Side chains at the interface of a minibinder and a SLAP domain-containing protein

A tryptophan sits in a loop of our target, a SLAP domain-containing protein from Bacillaceae, at a site that also takes in strands and helical residues. Facing it is a minibinder of 94 residues. Every structure and outcome here comes from computer prediction, with nothing measured at the bench.

Target: MNHKLMFEPSWQKAISPIDRKSITDIFENSTPVQNRVIYTQIRAAMNHRGALLAMVLVQNGTEEAFSIQDLTLQYEERGRGVVAQNSFNLPEIITEANTSMPWTFVFPKSSINQRPLLKDWTVTDSKKSNPFQFDR

Starting binder: MSRLDLLLDLLKKHPDEAKEFLEEIPDPESREWFAEALEAMANEQNFTAMAYAAQFLKSISPSERRRLYRHFRKAAKNDPEFREKFRKFLEENQ

Structure prediction before any mutation:
């Protein structure tokens, strides 16, 4: 099935042309992983209160809808390991099967263990180590 | 219709009502996330506002939820489009 780019429905009219172009370019140059959900970087920033905002393209390569439910994500920087980790439970945010959608994950200051450099970073799901344990 | 969609509409279309609700949030952390969402929406930073609004909804208590819905009803009083969205939300999310 064709993998497609979608924006959260209530925001499709509000996306700036610059953001739409940059996110579309990232999508077109990305490679979703079949049967997995991955989080391809778009941009990261710190807000004035020390929280880390990591905007990613949530790329659902599975045949099922993916919701942000009981999701623990790690923000890692090359050579520095896990810089921040946070858990998310936003079940109303759904990425359909074979669909990519941008989303910004917030890591509060308290979830950050060292000052982010915002370079060479990745976001990964830390709780995907035993998928077969839940398929029994 | 999701609760996040209604909240984002409140922040964008009814900022004075959102400011009244902000003053009614007792938990400092919840109030901070809501204030951040309101500020980001006012600056037209849509993805940031959405992320902060979602953080607020993550920890909303039953009493904070009732207060929020009261403000949804107040916004709906003079906004037919918002009223219809809120009506559909209530039908779908008993």
């Amino acid at each position: 099935m064709n993998h497609k780019l979608m924006f959260e429905p209530s925001w499709q009219k509000a996306i700036s042309p610059i953001d739409r172009k940059s996110i579309t370019d990232i999508f077109e140059n990305s490679t979703p992983v079949q049967n997995r959900v991955i989080y391809t970087q778009i941009r990261a920033a710190m807000n004035h209160r020390g929280a880390l905002l990591a905007m990613v393209l949530v790329q659902n390569g599975t045949e099922e809808a993916f919701s942000i439910q009981d999701l623990t994500l790690q923000y890692e920087e090359r050579g520095r390991g896990v810089v921040a980790q946070n858990s998310f439970n936003l079940p109303e945010i759904i990425t359909e099967a074979n669909t990519s959608m941008p989303w910004t994950f917030v890591f509060p200051k308290s979830s950050i263990n060292q000052r982010p450099l915002l370079k060479d970073w990745t976001v990964t799901d830390s709780k995907k180590s035993n998928p077969f344990q839940f398929d029994r | 219709m999701s609760r996040l969609d209604l909240l984002l509409d409140l922040l964008k279309k009814h900022p004075d009502e959102a400011k009244e609700f902000l003053e009614e949030i007792p938990d400092p952390e919840s109030r901070e996330w809501f204030a951040e969402a309101l500020e980001a929406m006012a600056n037209e930073q849509n993805f940031t506002a959405m992320a902060y609004a979602a953080q607020f909804l993550k920890s909303i208590s039953p009493s904070e939820r009732r207060r929020l819905y009261r403000h949804f009803r107040k916004a709906a009083k003079n906004d037919p489009e918002f009223r219809e969205k809120f009506r559909k939300f209530l039908e779908e999310n008993q």

Mutations are always in the binder, and each variant is built on the running best, initially the starting design.

1. Q: Binder Met50, in helix 4, touches target Glu8, Trp11 and Trp103, while binder Gln45 has no steady partner. Will Gln45Asp and Met50Ala let the binder engage the target more strongly? A: Yes, more strongly in the prediction, and both carry forward. Ala50 keeps both tryptophans and leaves Glu8, while Asp45 makes no steady contact. A small side chain may fit better against the rings, though neither mutation is tested alone.

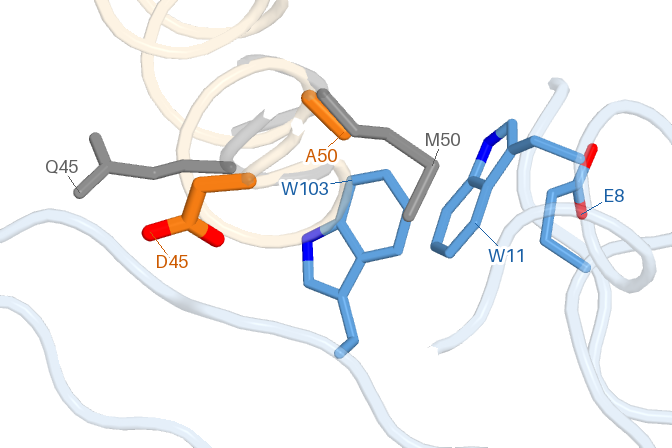
Met50Ala and Gln45Asp, with old side chains gray, new ones orange, and target Glu8, Trp11 and Trp103 blue. These views use one predicted model apiece and draw its polar contacts as dashes; a bond that most other predictions lack is treated as absent in the text.

2. Q: Binder Glu36, in helix 3, touches target His48 and forms a salt bridge with Arg49; binder Gln55 grazes target Val106. Do Glu36Gln and Gln55His weaken binding? A: Yes, predicted binding falls sharply. Gln36 hydrogen-bonds to target Asn47, and His55 rests on target Val106. A neutral amide cannot replace the charge pairing, a plausible cause.

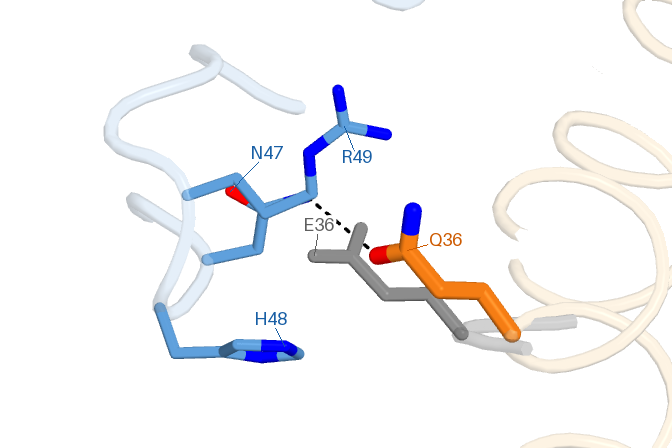
Glu36Gln beside target Asn47, His48 and Arg49.

3. Q: In helix 1, binder Asp5 hydrogen-bonds to target Ser10 and lies near Glu8, while binder Asp9 has no lasting contact. Do Asp5Ala and Asp9Glu undermine what the running best already does well? A: No, they are predicted to build on it, and both stay. Ala5 only brushes Ser10, and Glu9 remains unengaged. Relieving repulsion from Glu8 may be worth more than the hydrogen bond.

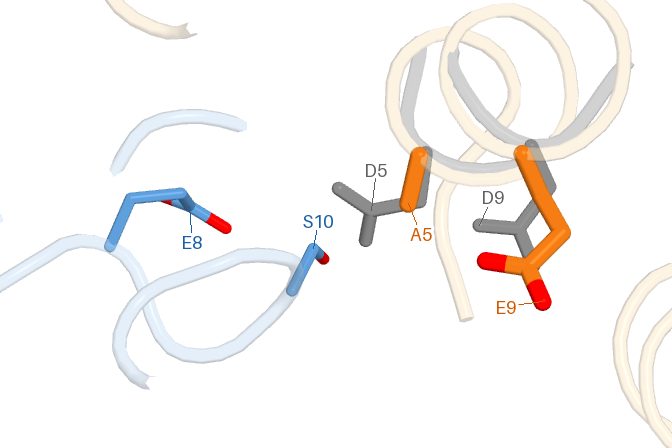
Asp5Ala and Asp9Glu with target Glu8 and Ser10.

4. Q: Binder Glu32 lies against target Arg49, and binder Asn46 against target Trp11. Is the Glu32Ala, Asn46Val variant worse at binding than the running best? A: No, it is computed to be better, and it takes over. Ala32 still touches Arg49, while Val46 reaches target Trp11, Ala14 and Ile15. Valine probably suits this nonpolar patch better than an amide does.

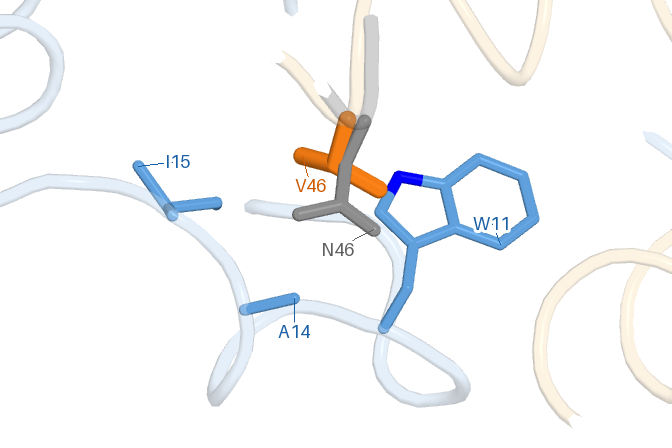
Asn46Val beside target Trp11, Ala14 and Ile15.

5. Q: Binder Glu36 now hydrogen-bonds to target Asn47 as well as pairing with Arg49, and binder Ala50 meets target Trp11 and Trp103. Will Glu36Asp and Ala50Lys let the binder engage more strongly? A: No, far less strongly, by prediction. Asp36 keeps its salt bridge but hydrogen-bonds to target His48 instead. Lys50 keeps the tryptophans and pairs with target Glu8. The shorter acid, or a long charged chain beside the rings, may cost more than the new salt bridge repays.

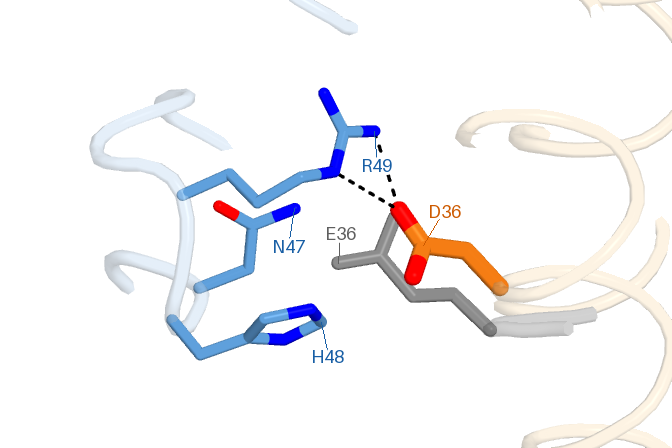
Glu36Asp with target Asn47, His48 and Arg49.

6. Q: Binder Phe47 nestles among target Phe7, Ile15, Asp19, Ile23, Met55 and Pro102, while binder Glu36 holds target Asn47 and Arg49. Do Glu36Arg and Phe47His weaken binding? A: Yes, the predicted loss is large. The variant cannot be placed reliably, so its contacts are unknown. Chemistry suggests that arginine would repel Arg49 and that polar histidine would suit the mostly oily pocket poorly.

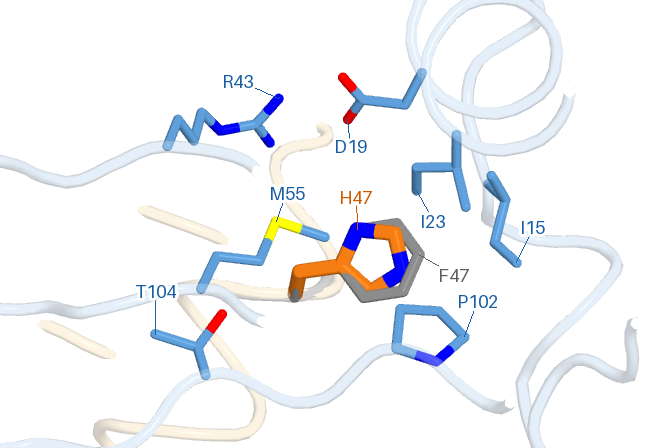
Phe47His, laid onto the earlier design's pose, with target Ile15, Asp19, Ile23, Met55 and Pro102.

7. Q: Binder Ala32 touches target Arg49; binder Tyr52 hydrogen-bonds to target Asn47 and leans on Leu53. Do Ala32Ser and Tyr52Asn undermine what the running best does well? A: Yes, severely, as modelled. Ser32 retains Arg49, but Asn52 hardly reaches either of tyrosine's partners. It seems too short to supply both the packing and the hydrogen bond.

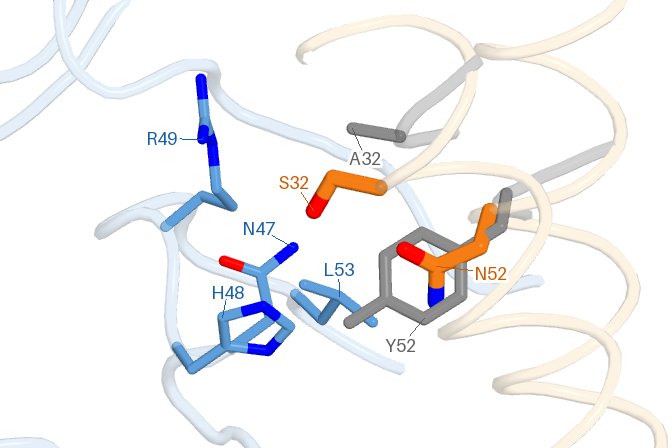
Tyr52Asn and Ala32Ser with target Asn47, His48, Arg49 and Leu53.

8. Q: Binder Ala54 rests on target Leu90, and binder Ala32 on target Arg49. Is the Ala32Val, Ala54Leu variant worse at binding than the running best? A: Yes, it is predicted to be worse. Val32 keeps Arg49, and Leu54 adds target Glu92, Ile93 and Trp103. However, binder Ser2 and Leu4 lose target Glu92 and Trp11 respectively, so the new leucine may compete for space with the binder's N-terminal end.

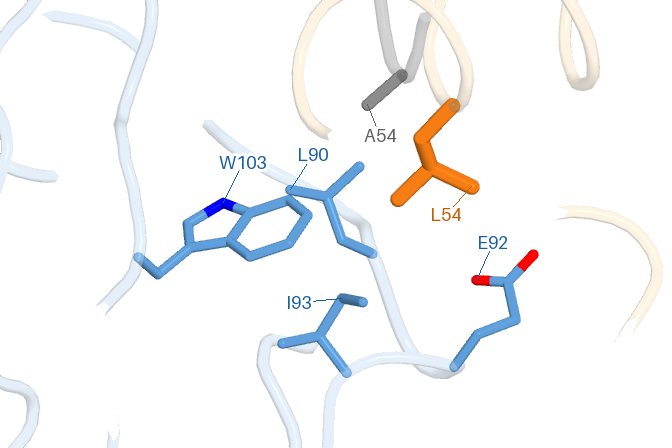
Ala54Leu among target Leu90, Glu92, Ile93 and Trp103.

9. Q: Binder Val46 covers target Trp11, Ala14 and Ile15, and binder Ala50 meets target Trp11 and Trp103. Will Val46Phe and Ala50Phe let the binder engage more strongly? A: No, the expected binding is much weaker. The binder shifts, with Phe46 just skimming Ala14 and Phe50 keeping only Trp11. Binder Leu4 and Leu8 both come off that tryptophan. There appears to be too little room for two added rings.

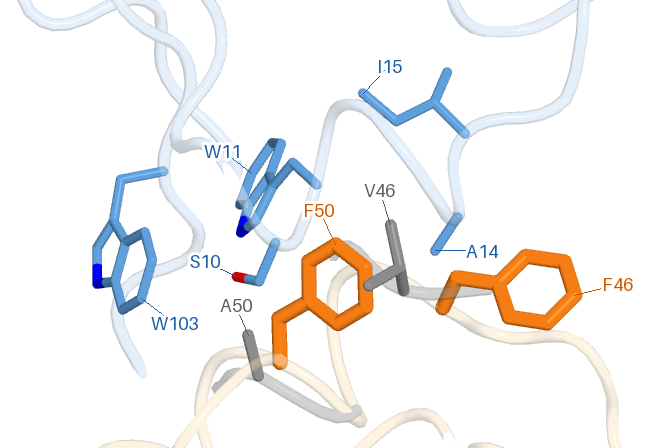
Ala50Phe and Val46Phe with target Trp11, Ala14, Ile15 and Trp103.

10. Q: With binder Val46 on that same patch and binder Gln55 on target Val106, do Val46Trp and Gln55Met weaken binding? A: Yes, the prediction says they do. Met55 preserves the Val106 contact, but Trp46 holds only target Ala14, and binder Leu4 and Leu8 again lose target Trp11. Excess bulk at position 46 is the likelier cause.

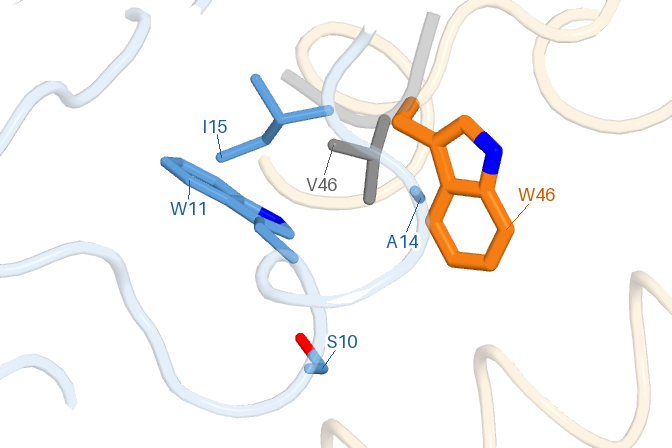
Val46Trp near target Ser10, Trp11, Ala14 and Ile15.

11. Q: Binder Leu4 touches target Trp11 and Trp103, while binder Thr48 scarcely reaches target Leu53. Do Leu4Ile and Thr48Phe undermine what the running best does well? A: No, they build on it in the prediction, and both are kept. Ile4 meets target Trp11, Glu92 and Ile93, while Phe48 spreads over target Arg43, Ala45, Leu53 and Thr104. Covering this strand surface with a ring plausibly helps, though isoleucine may contribute too.

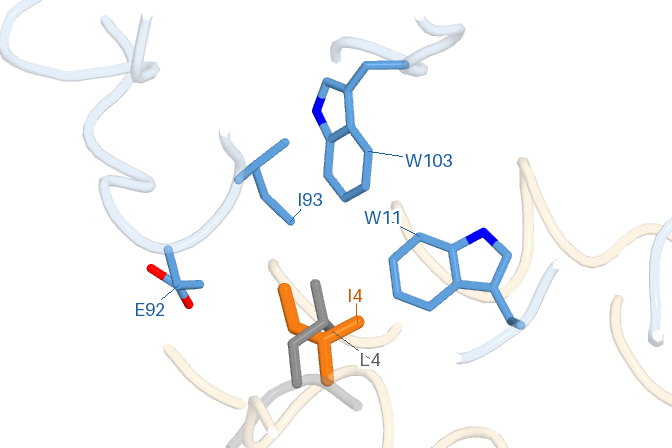
Leu4Ile with target Trp11, Glu92, Ile93 and Trp103.

12. Q: Binder Lys12 touches target Ala14, and binder Ala54 touches target Leu90. Is the Lys12His, Ala54Leu variant worse at binding than the running best? A: Yes, worse as computed. His12 has no steady partner. Leu54 adds target Trp103, but binder Ile4 loses target Glu92 and Ile93, again suggesting that contacts gained at position 54 are paid for nearby.

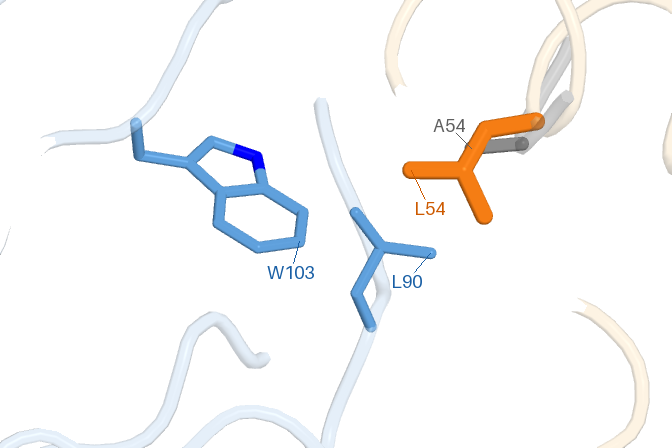
Ala54Leu beside target Leu90 and Trp103.

13. Q: Binder Glu36 holds target Asn47 and Arg49, and binder Phe47 fills the pocket around target Ile23 and Met55. Will Glu36Asp and Phe47Pro let the binder engage more strongly? A: No, far less strongly in the model. Asp36 keeps Arg49 but loses the hydrogen bond, and Pro47 touches only target Trp11 and Met55. Either the shorter acid or the emptier pocket could matter, and this pair cannot separate them.

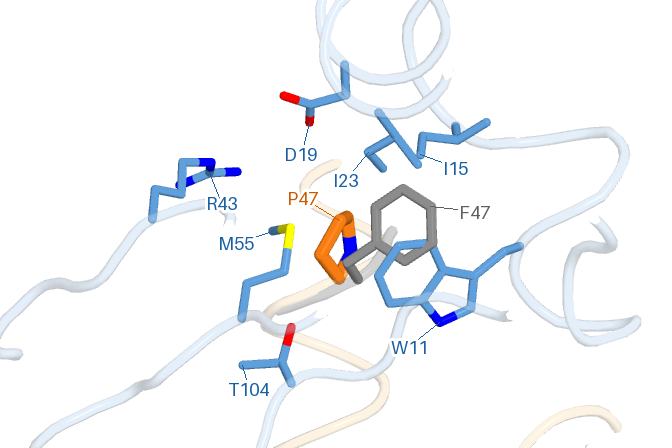
Phe47Pro with target Trp11, Ile15, Ile23 and Met55.

14. Q: Binder Ala54 sits on target Leu90, while binder Lys58 now lacks a stable contact. Do Ala54Leu and Lys58His weaken binding? A: No, predicted binding looks unaffected, and the running best stands. Leu54 adds target Glu92, Ile93 and Trp103; His58 touches target Leu90 and hydrogen-bonds to Glu92. These gains may offset contacts lost by binder Ser2 and Ile4.

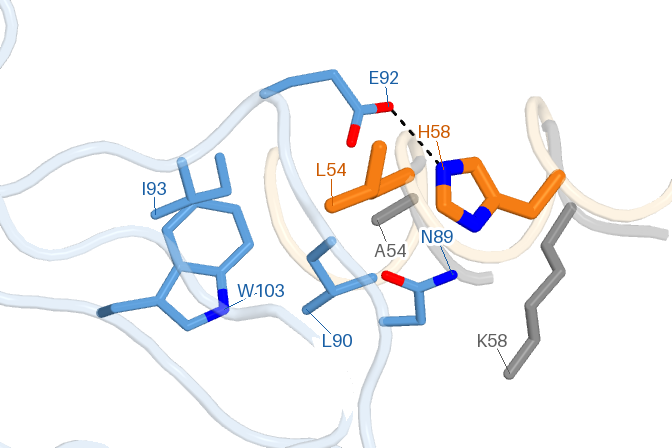
Ala54Leu and Lys58His with target Leu90, Glu92, Ile93 and Trp103.

15. Q: With binder Phe47 in its pocket and binder Ala54 on target Leu90, do Phe47Pro and Ala54Leu undermine what the running best does well? A: No, the variant is predicted to keep pace, though it is not adopted. Pro47 touches target Trp11 and Met55 and makes a backbone hydrogen bond to Thr104, while Leu54 adds target Ile93 and Trp103. These may compensate for the missing ring. Since proline is tolerated here, suspicion in variant 13 moves toward Glu36Asp.

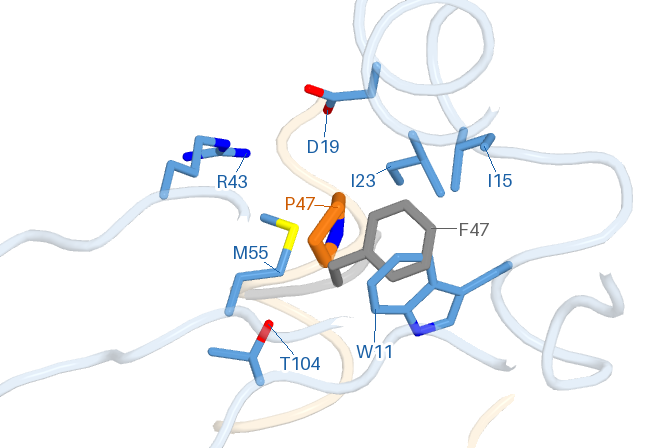
Phe47Pro with target Trp11, Met55 and Thr104.

16. Q: Binder Leu8 lies on target Trp11, and binder Phe48 spans target Arg43, Ala45, Leu53 and Thr104. Is the Leu8Gln, Phe48Val variant worse at binding than the running best? A: Yes, it is expected to be worse. Gln8 hydrogen-bonds to Trp11, while Val48 retains only Leu53. The new bond probably cannot make up for the lost nonpolar coverage.

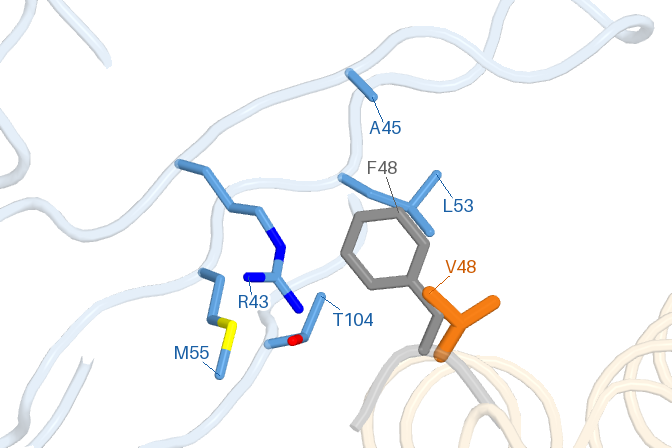
Phe48Val with target Arg43, Ala45, Leu53 and Thr104.

17. Q: Binder Ala5 now touches target Trp11, and binder Phe48 covers the same strand surface. Will Ala5Leu and Phe48Arg let the binder engage more strongly? A: No, predicted binding is far weaker. Leu5 meets target Glu8 and Trp11, Arg48 keeps only target Leu53, and binder Glu36 loses its hydrogen bond to target Asn47. Removing the ring and placing a positive charge near target Arg43 may both hurt.

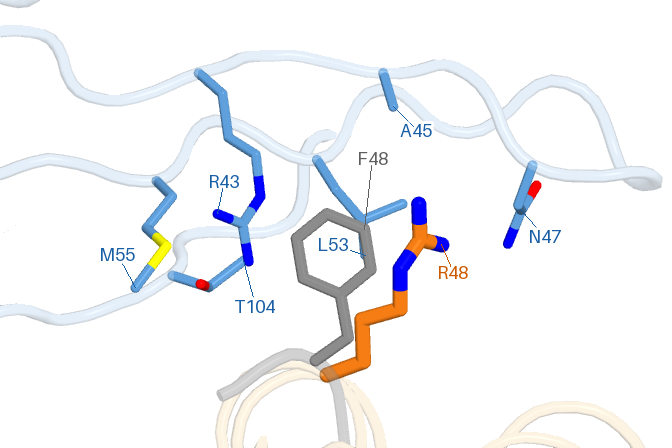
Phe48Arg with target Arg43, Ala45, Asn47 and Leu53.

The overall best is variant 11, which has a confidently modelled interface and is predicted to bind far better than the start. It carries Leu4Ile, Asp5Ala, Asp9Glu, Glu32Ala, Gln45Asp, Asn46Val, Thr48Phe and Met50Ala.

Final binder: MSRIALLLELLKKHPDEAKEFLEEIPDPESRAWFAEALEAMANEDVFFAAAYAAQFLKSISPSERRRLYRHFRKAAKNDPEFREKFRKFLEENQ

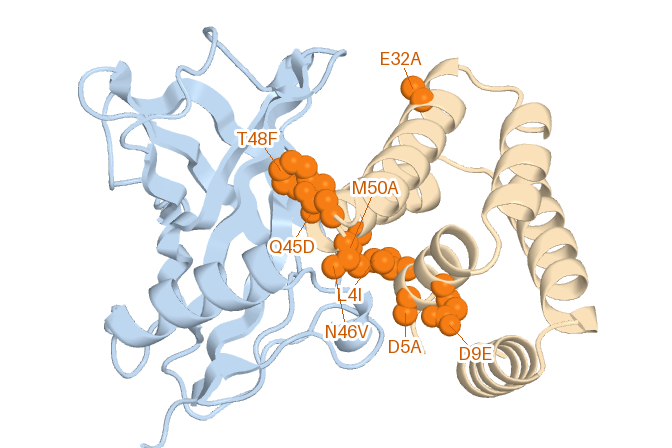
The final complex, target pale blue and binder pale orange, with side chains that differ from the start as orange spheres.

What does this target want from a binder? Because the mutations come in pairs, each lesson is an inference. Around target Trp11, the predictions favor compact nonpolar side chains on helix 4, valine at binder position 46 and alanine at 50, joined by Ile4, Ala5 and Leu8 from helix 1. On the target's strands they favor broad rings, binder Phe48 and Tyr52. Binder Phe47 fills the mostly hydrophobic pocket, although proline keeps pace when paired with Leu54. At binder position 36 they favor glutamate, which reaches both target Asn47 and Arg49; every variant replacing it fares far worse.

The predictions argue against bulk at binder positions 46 and 50, a small or positively charged residue at 48, a short one at 52, and an acid close to target Glu8. Alanine suffices at binder position 54, where leucine touches more of the target, yet no variant carrying it improves predicted binding.